# Refining an antibody Fv against a DUF4124 domain-containing protein

Target, a DUF4124 domain-containing protein from Betaproteobacteria: MSVFRKCLLLNMLLVVTLSNAEPASWYKWRSKLNAHVTCSQTSPGEGWEQLAQAYLDARCERPKPH

Starting Fv: VH: EVQLVESGGGLVQPGGSLRLSCAASGFTDNFPVMHWVRQAPGKGLEWVAAILASDGKAYYADSVKGRFTISADTSKNTAYLQMNSLRAEDTAVYYCSRVISLFREEVWGQGTLVTVSS VL: DIQMTQSPSSLSASVGDRVTITCRASQDIEEFLAWYQQKPGKAPKLLIYSASSRASGVPSRFSGSRSGTDFTLTISSLQPEDFATYYCQQDLRPPFTFGQGTKVEIK

In silico complex, binder last:
């Protein structure tokens, strides 16, 4: 197998994986300890649970289509 | 009418133990979470512990970790604070509290006094 | 742990005065700060949650605001029933630490 075939295969795989990448989603999070709700891409800390709906924006106002 | 009632406070020697109770009544939801907050005489408020009754996950202030254990009996709508290896600085009024609605309403008990003294 | 630095520790004011109490968090807590009022021999009473939202039944003269990690409780026109001690608390994550308190006294 030639070096060119290996390089072409690696490039096609890289292009496919990059073209399918999506921005990280925003979620509402709810504190189990005091019922607060916030919008975040990551956990606000201990005691918070992620709610299921994904959002496109940092205010959790634009639901991500599913 | 929703209420929280603390009990079990009293006088105890250093190194001793006490168990506080917080009985909840009049709530329409399950018993999801309870907090303990204390206040030494003439001093400020200090958060002590919380328990999430659904899975028994407990959280503690550093000042009490390893000595105090919070627990809950959901069948009795009661939370407990087991206090071991008590010290003079644990002398305080102990309150229990919880959030009761989506509108961020809080209910507090009247407090129970714990005195740790020789 | 998140430290809450509250100031002043006490103040004297007259009925009708505008009173301002501040609280600083040692790290970002978003809007998750509460203000409590406590009178001698009583349990604390929630005044403000989420930095600026008044709890049910709290008079409109009480307001809260946030600038980064700095939080302010304002009483626009002090009333006789407002002489009490006030506490801030961060409630983002445990341990849910309180500030040291501010005693508001009659001048």
């Amino acid at each position: 197998m030639s070096v060119f075939r290996k390089c072409l295969l690696l490039n096609m795989l890289l292009v496919v994986t990059l073209s399918n990448a999506e921005p990280a989603s925003w979620y509402k999070w709810r504190s189990k300890l005091n019922a607060h709700v916030t919008c975040s891409q990551t956990s606000p800390g201990e005691g918070w649970e992620q709610l299921a709906q994904a959002y496109l924006d940092a205010r959790c106002e634009r639901p991500k289509p599913h | 009418e929703v209420q929280l009632v603390e009990s079990g406070g009293g006088l105890v020697q250093p190194g001793g133990s006490l168990r506080l109770s917080c009985a909840a009544s009049g709530f329409t939801d399950n018993f999801p979470v309870m907090h303990w907050v204390r206040q030494a005489p003439g001093k400020g408020l200090e958060w002590v512990a919380a328990i999430l009754a659904s899975d028994g996950k407990a959280y503690y202030a550093d000042s009490v970790k390893g000595r105090f254990t919070i627990s809950a009996d959901t069948s009795k709508n009661t939370a407990y604070l087991q206090m071991n290896s008590l010290r003079a600085e644990d002398t305080a009024v102990y309150y229990c509290s919880r959030v009761i609605s989506l509108f961020r309403e809080e209910v507090w008990g009247q407090g129970t006094l714990v005195t740790v003294s020789s | 742990d998140i430290q809450m630095t509250q100031s002043p520790s006490s103040l004297s004011a007259s009925v009708g005065d505008r009173v301002t109490i501040t609280c600083r968090a040692s790290q970002d807590i978003e809007e998750f700060l509460a203000w409590y009022q406590q009178k001698p021999g009583k349990a604390p009473k929630l005044l403000i949650y989420s930095a600026s939202s008044r709890a049910s039944g709290v008079p409109s003269r009480f307001s809260g605001s946030r600038s980064g990690t700095d939080f302010t409780l304002t009483i626009s026109s002090l009333q006789p029933e407002d002489f009490a001690t006030y506490y801030c608390q961060q409630d983002l994550r445990p341990p849910f630490t309180f500030g040291q308190g501010t005693k508001v006294e009659i001048k």

The site combined target strand residues (Ala35 to Thr38, and Trp48) with loop residues (Lys32 to Asn34, Pro44, Glu46 and Gly47). Both antibody chains surrounded Leu33, while the light chain covered His36, Thr38 and Trp48.

Heavy and light chain residues carry the prefixes H: and L:, and target residues carry none. Numbering is sequential along each chain. All structures and binding outcomes here were computed, not measured.

## Trial 1: H:Tyr59Gly + H:Arg104Tyr

H:Tyr59 in CDR-H2 rested against Leu33 and Glu46, while H:Arg104 in CDR-H3 grazed Asn34 and His36. The variant was predicted to bind far worse and was dropped. It could not be placed reliably on the target. Losing the ring beside Leu33 is a plausible cause, although either replacement could be responsible.

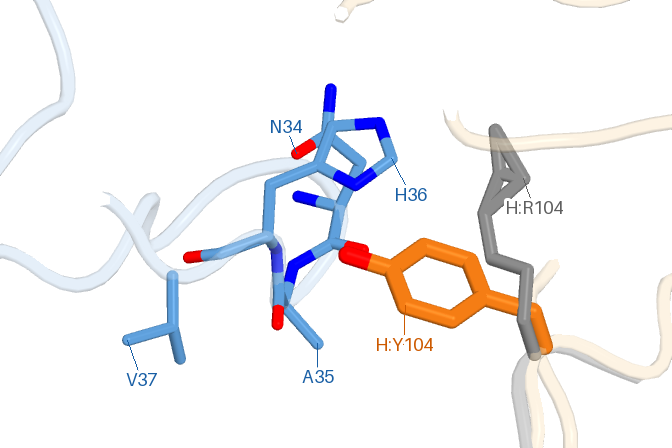
H:Arg104Tyr laid onto the parent pose, with the old side chain gray, the new one orange, and target Asn34, Ala35, His36 and Val37 blue. Here and below, any dashes link polar atoms that lie close in one sampled model; the text counts only contacts that most of the models share.

## Trial 2: H:Leu102Gly

H:Leu102 in CDR-H3 had no lasting contact with the target. Predicted affinity increased, and this variant became the parent sequence. Glycine made no steady contact either, but L:Glu30 settled against Thr38 and H:His35 lost its hydrogen bond to the Leu33 backbone. Glycine permits backbone angles that other residues resist, which may have eased the loop's fit.

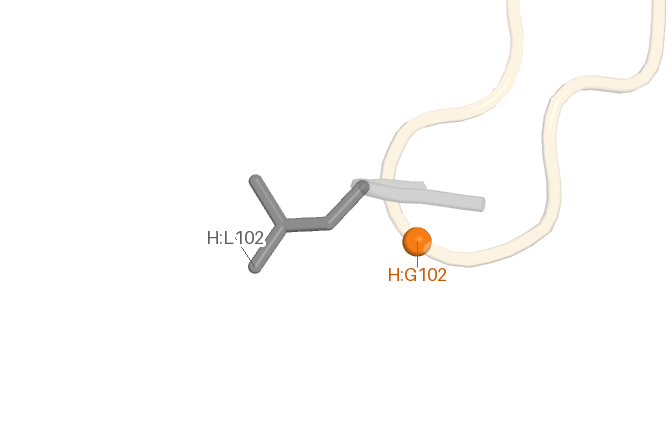
H:Leu102Gly, with no target residue near enough to draw.

## Trial 3: L:Asp91His + L:Leu92Tyr

In CDR-L3, L:Asp91 lay against His36 and hydrogen-bonded to it, while its backbone bonded to Asn34. L:Leu92 held Trp48 through packing and a backbone hydrogen bond. The pair scored below the parent sequence and was discarded. The pose shifted, and both new residues bonded to Asn34, leaving His36 and Trp48. The larger rings may not have fitted the original arrangement together.

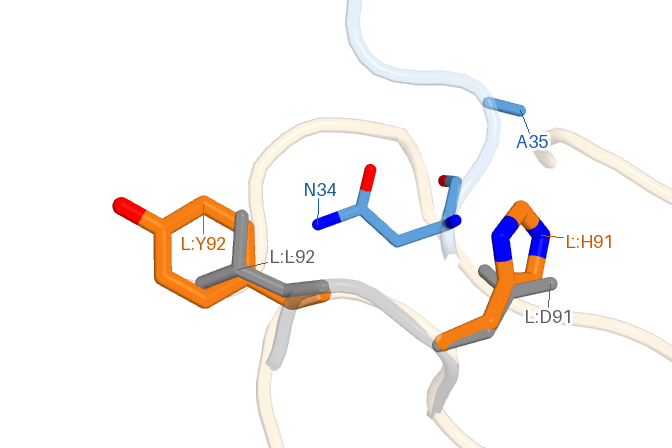
L:Asp91His + L:Leu92Tyr near target Asn34 and Ala35, with the old binder laid onto the new pose.

## Trial 4: L:Asp91Pro + L:Leu92Glu

These replacements altered the same partners of Asn34, His36 and Trp48. By the model, the variant was far less likely to bind, so the parent sequence stayed. No trustworthy pose emerged. Proline cannot reproduce aspartate's side-chain hydrogen bonding, and charged glutamate is a poor substitute for leucine against tryptophan, so either could have hurt.

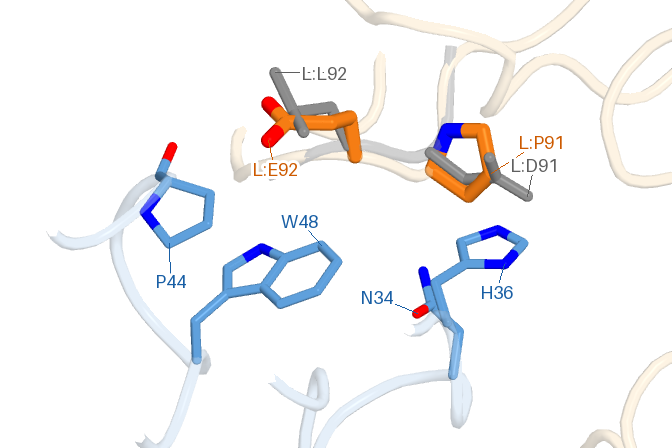
L:Asp91Pro + L:Leu92Glu laid onto the parent pose beside target Asn34, His36, Pro44 and Trp48.

## Trial 5: L:Ser50Gly + L:Pro94His

L:Ser50 in CDR-L2 brushed His36, and L:Pro94 in CDR-L3 leaned on Leu33. Predicted affinity decreased, and neither replacement was kept. Glycine had no stable contact, and histidine only skimmed Leu33 and Glu46, although H:His35 regained its bond to Leu33. A polar ring may suit that hydrophobic neighbor poorly, but its effect was not isolated.

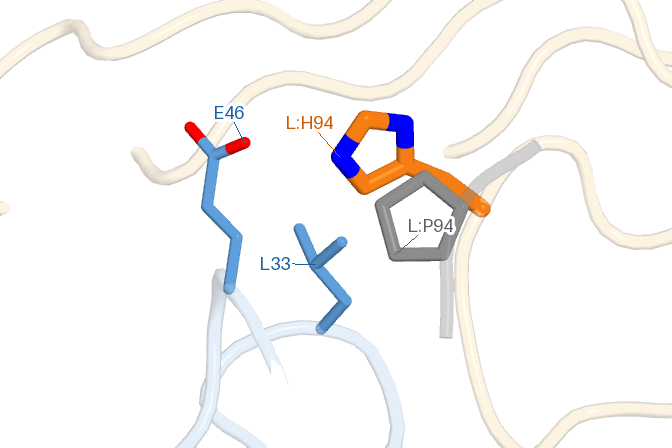
L:Pro94His beside target Leu33 and Glu46.

## Trial 6: H:Ser101Leu

H:Ser101 in CDR-H3 made no persistent target contact. The leucine variant was predicted to bind better and became the parent sequence. Leucine also lacked a steady partner, so the contacts did not explain the gain.

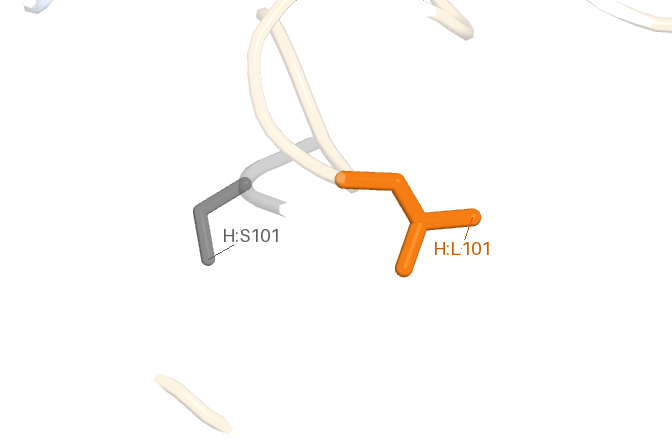
H:Ser101Leu, with the old binder laid onto the new pose and no target residue close enough to show.

## Trial 7: L:Leu92Phe

L:Leu92 lay against Trp48 and bonded to it through the backbone. The variant scored about level with the parent sequence and was not retained. Phenylalanine preserved both interactions and also reached Pro44. The ring evidently fitted, but extra contact alone brought no clear predicted benefit.

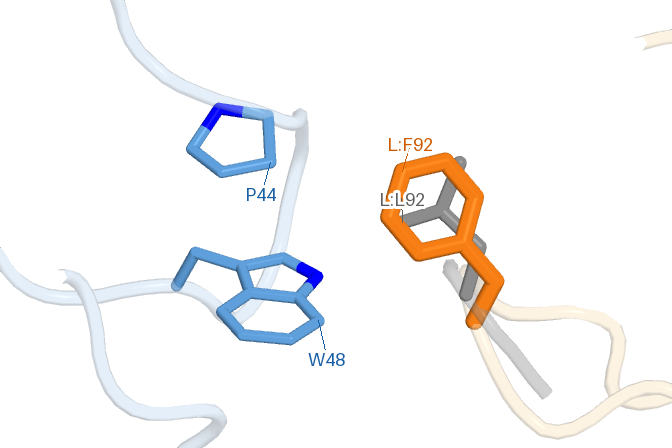
L:Leu92Phe beside target Pro44 and Trp48.

## Trial 8: L:Leu92Phe + L:Pro94Val

L:Leu92 still contacted Trp48, while L:Pro94 now rested on both Leu33 and Glu46. This pair scored above the parent sequence and was carried forward. Phenylalanine again met Pro44 and Trp48, valine touched Leu33 and Glu46 only lightly, and H:Tyr59 gained contact with Gly47. Comparison with trial 7 points to valine, alone or in cooperation with phenylalanine. It may have relaxed the loop while remaining small and nonpolar, unlike the earlier histidine.

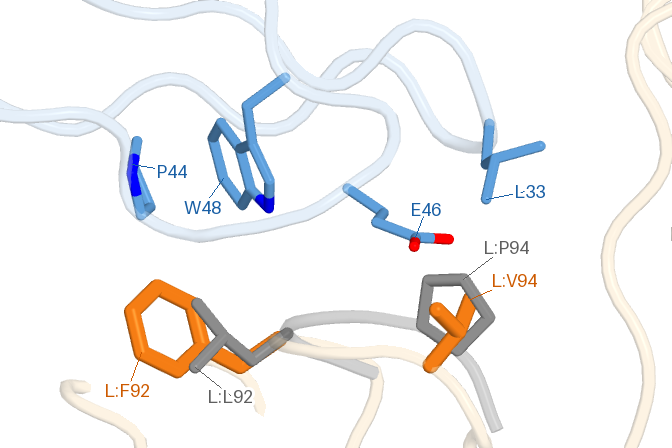
L:Leu92Phe + L:Pro94Val with target Leu33, Pro44, Glu46 and Trp48.

## Trial 9: H:Phe103Ile + L:Phe32Arg

H:Phe103 in CDR-H3 covered Asn34 and His36, and L:Phe32 in CDR-L1 spanned His36, Thr38 and Trp48. Predicted affinity was essentially unchanged, and the parent sequence stood. In a shifted pose, isoleucine had no steady partner and arginine kept only His36. The hydrogen bond to His36 passed from L:Asp91 to L:Glu30, and L:Phe92 exchanged Pro44 for His36. The new contacts may have offset the losses.

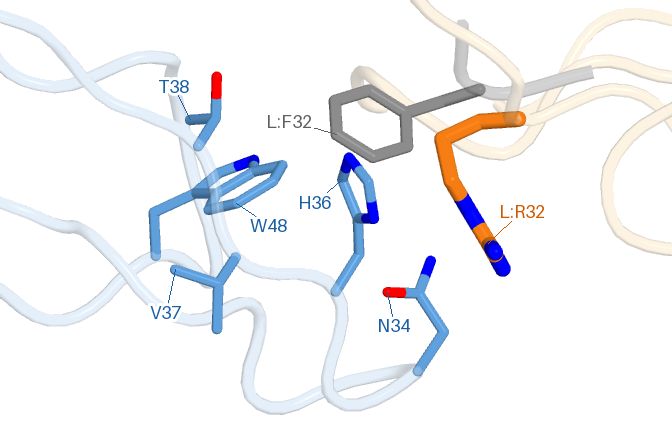
L:Phe32Arg with target Asn34, His36, Val37, Thr38 and Trp48.

## Trial 10: H:Glu105Asp

H:Glu105 in CDR-H3 had no regular target partner. The variant was about equally likely to bind, by the model, and was set aside. Aspartate was likewise unengaged, so shortening the side chain while preserving its charge probably mattered little.

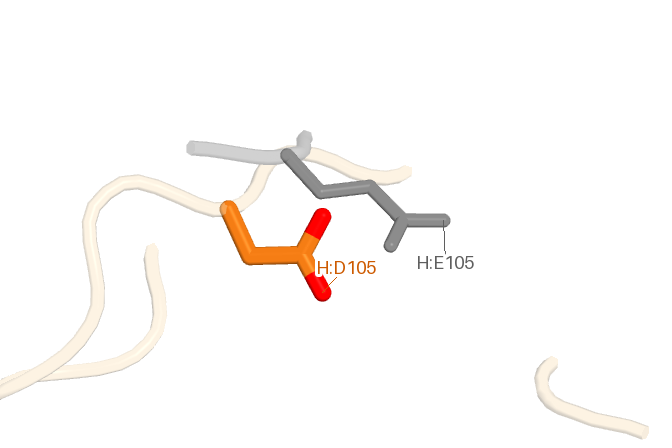
H:Glu105Asp, with no target residue within drawing range.

## Trial 11: L:Phe32Leu

The L:Phe32 ring lay across His36, Thr38 and Trp48. With leucine there, predicted affinity decreased sharply, and the replacement was rejected. Leucine reached His36 and Trp48 but missed Thr38, and L:Asp91 lost its hold on His36. The broad ring probably supported this whole patch. The arginine variant in trial 9 suffered similar losses, but had a second replacement and new hydrogen bonds that may have compensated.

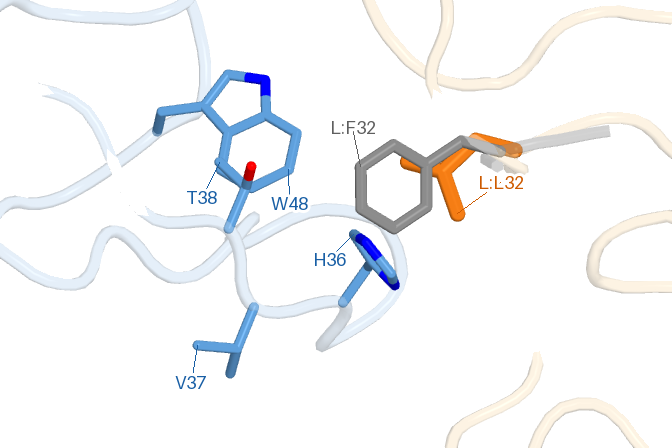
L:Phe32Leu beside target His36, Val37, Thr38 and Trp48.

## Trial 12: H:Ile100Pro

H:Ile100 in CDR-H3 did not consistently touch the target. The variant was predicted to bind about as well, and isoleucine stayed. Proline formed no steady contact either, and the loop apparently tolerated its rigidity.

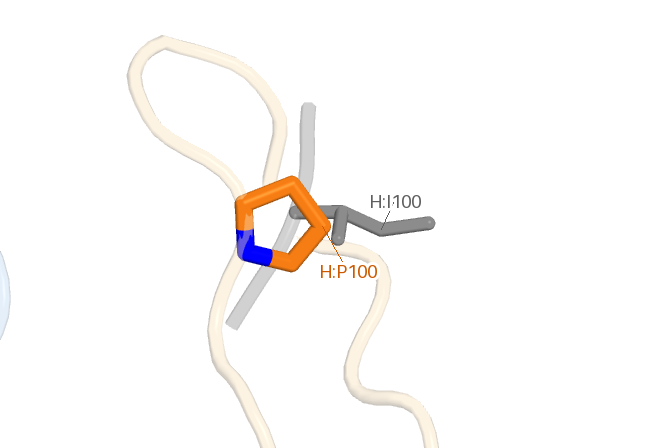
H:Ile100Pro, with no target residue near enough to appear.

## Trial 13: H:Ser54Asp + H:Phe103Ile

H:Ser54 in CDR-H2 lacked a stable contact, whereas H:Phe103 pressed against Asn34 and His36. By the model, this variant was more likely to bind, and it became the parent sequence. Aspartate just reached Lys32, and isoleucine grazed Asn34 and Ala35. H:Tyr59 left Gly47, but H:Leu52 met Leu33, H:Ile100 met Asn34, and H:Leu101 formed a backbone-to-backbone hydrogen bond with Asn34. The acid may have attracted the lysine, and the smaller side chain may have let CDR-H3 approach. Neither replacement was tested alone.

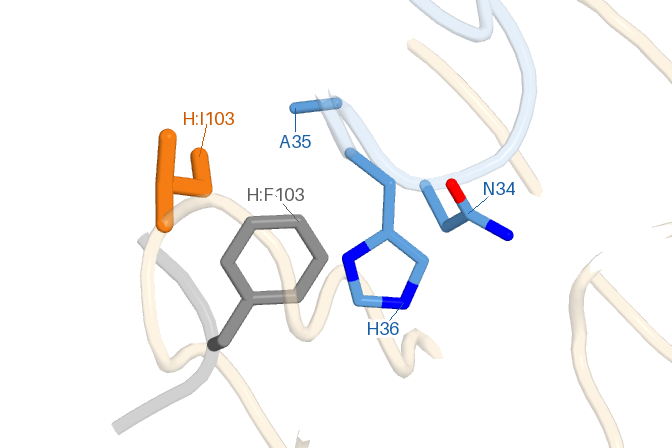
H:Phe103Ile beside target Asn34, Ala35 and His36.

## Trial 14: L:Phe92Pro

L:Phe92 sat against Pro44 and Trp48, with a backbone hydrogen bond to the latter. The proline variant scored below the parent sequence and was dropped. Proline kept the bond but lost the packing. L:Phe32 also left Trp48, and the bond between H:Leu101 and Asn34 disappeared. This position seemed to need the hydrophobic reach that leucine and phenylalanine supplied.

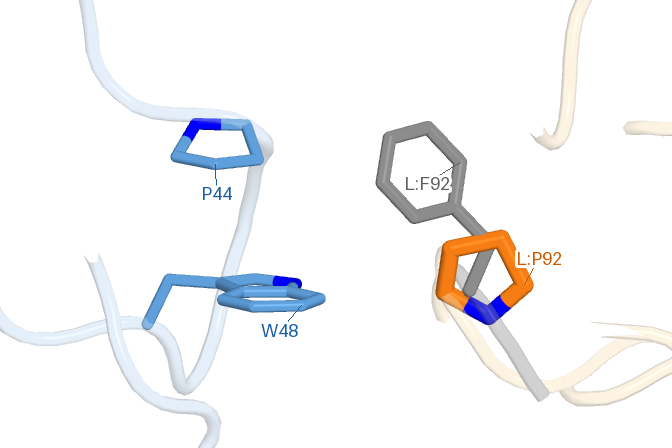
L:Phe92Pro beside target Pro44 and Trp48.

## Trial 15: H:Ala50Met + H:Tyr59His

In CDR-H2, H:Ala50 lightly touched Leu33, and H:Tyr59 rested on Leu33 and Glu46. The pair was predicted to bind far worse and was discarded. No dependable pose was found. Methionine may have crowded Leu33, or histidine may have covered it less well than tyrosine.

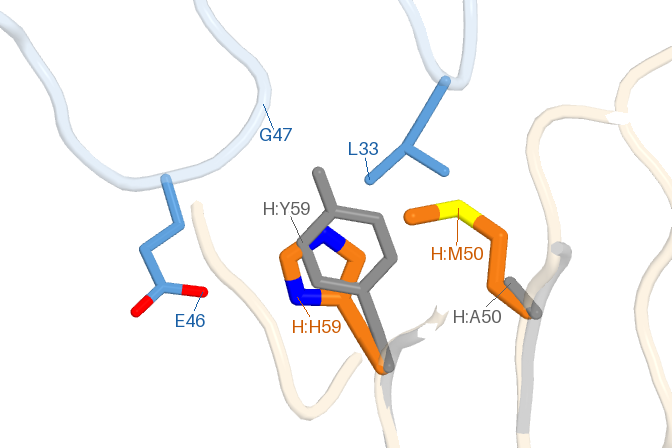
H:Ala50Met + H:Tyr59His laid onto the parent pose near target Leu33, Glu46 and Gly47.

## The final design

The best design came from trial 13 and scored far above the start. It carried H:Ser54Asp + H:Ser101Leu + H:Leu102Gly + H:Phe103Ile + L:Leu92Phe + L:Pro94Val.

Final Fv: VH: EVQLVESGGGLVQPGGSLRLSCAASGFTDNFPVMHWVRQAPGKGLEWVAAILADDGKAYYADSVKGRFTISADTSKNTAYLQMNSLRAEDTAVYYCSRVILGIREEVWGQGTLVTVSS VL: DIQMTQSPSSLSASVGDRVTITCRASQDIEEFLAWYQQKPGKAPKLLIYSASSRASGVPSRFSGSRSGTDFTLTISSLQPEDFATYYCQQDFRVPFTFGQGTKVEIK

Its confidently predicted interface also included a salt bridge from H:Asp55 to Lys32, a hydrogen bond between the backbones of H:Gly102 and Asn34, and another from L:Arg93 to the Pro44 backbone.

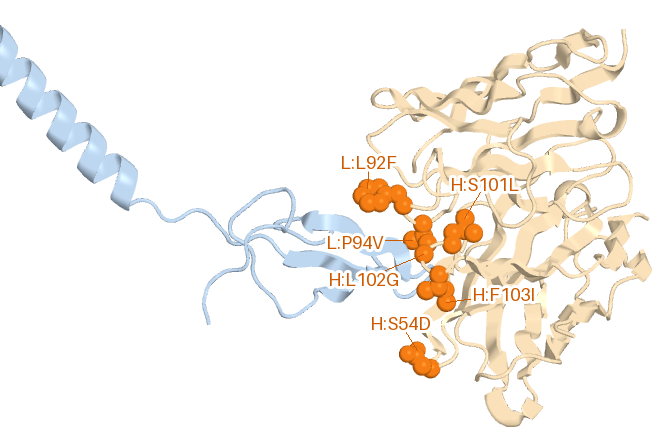
The final complex, with the target pale blue, the binder pale orange, and side chains that differ from the start as orange spheres.

## What this target wants from a binder

The predictions favored a hydrophobic enclosure for Leu33, built from H:Val33, H:Leu52, H:Tyr59 and L:Phe96, with small nonpolar residues nearby at H:50 and L:94. On the strands, they favored a broad ring at L:32, a large hydrophobic side chain at L:92 against Trp48, and hydrogen bonds from L:Asp91 to His36 and L:Glu30 to Thr38. The preferred design also placed acidic residues near Lys32 and offered CDR-H3 backbone to Asn34, with leucine at H:101 and glycine at H:102.

The predictions argued against leucine at L:32 and proline at L:92. They also disfavored every variant that replaced H:Tyr59 or L:Asp91, and the one with histidine at L:94, although each of these carried a second replacement that may share the blame.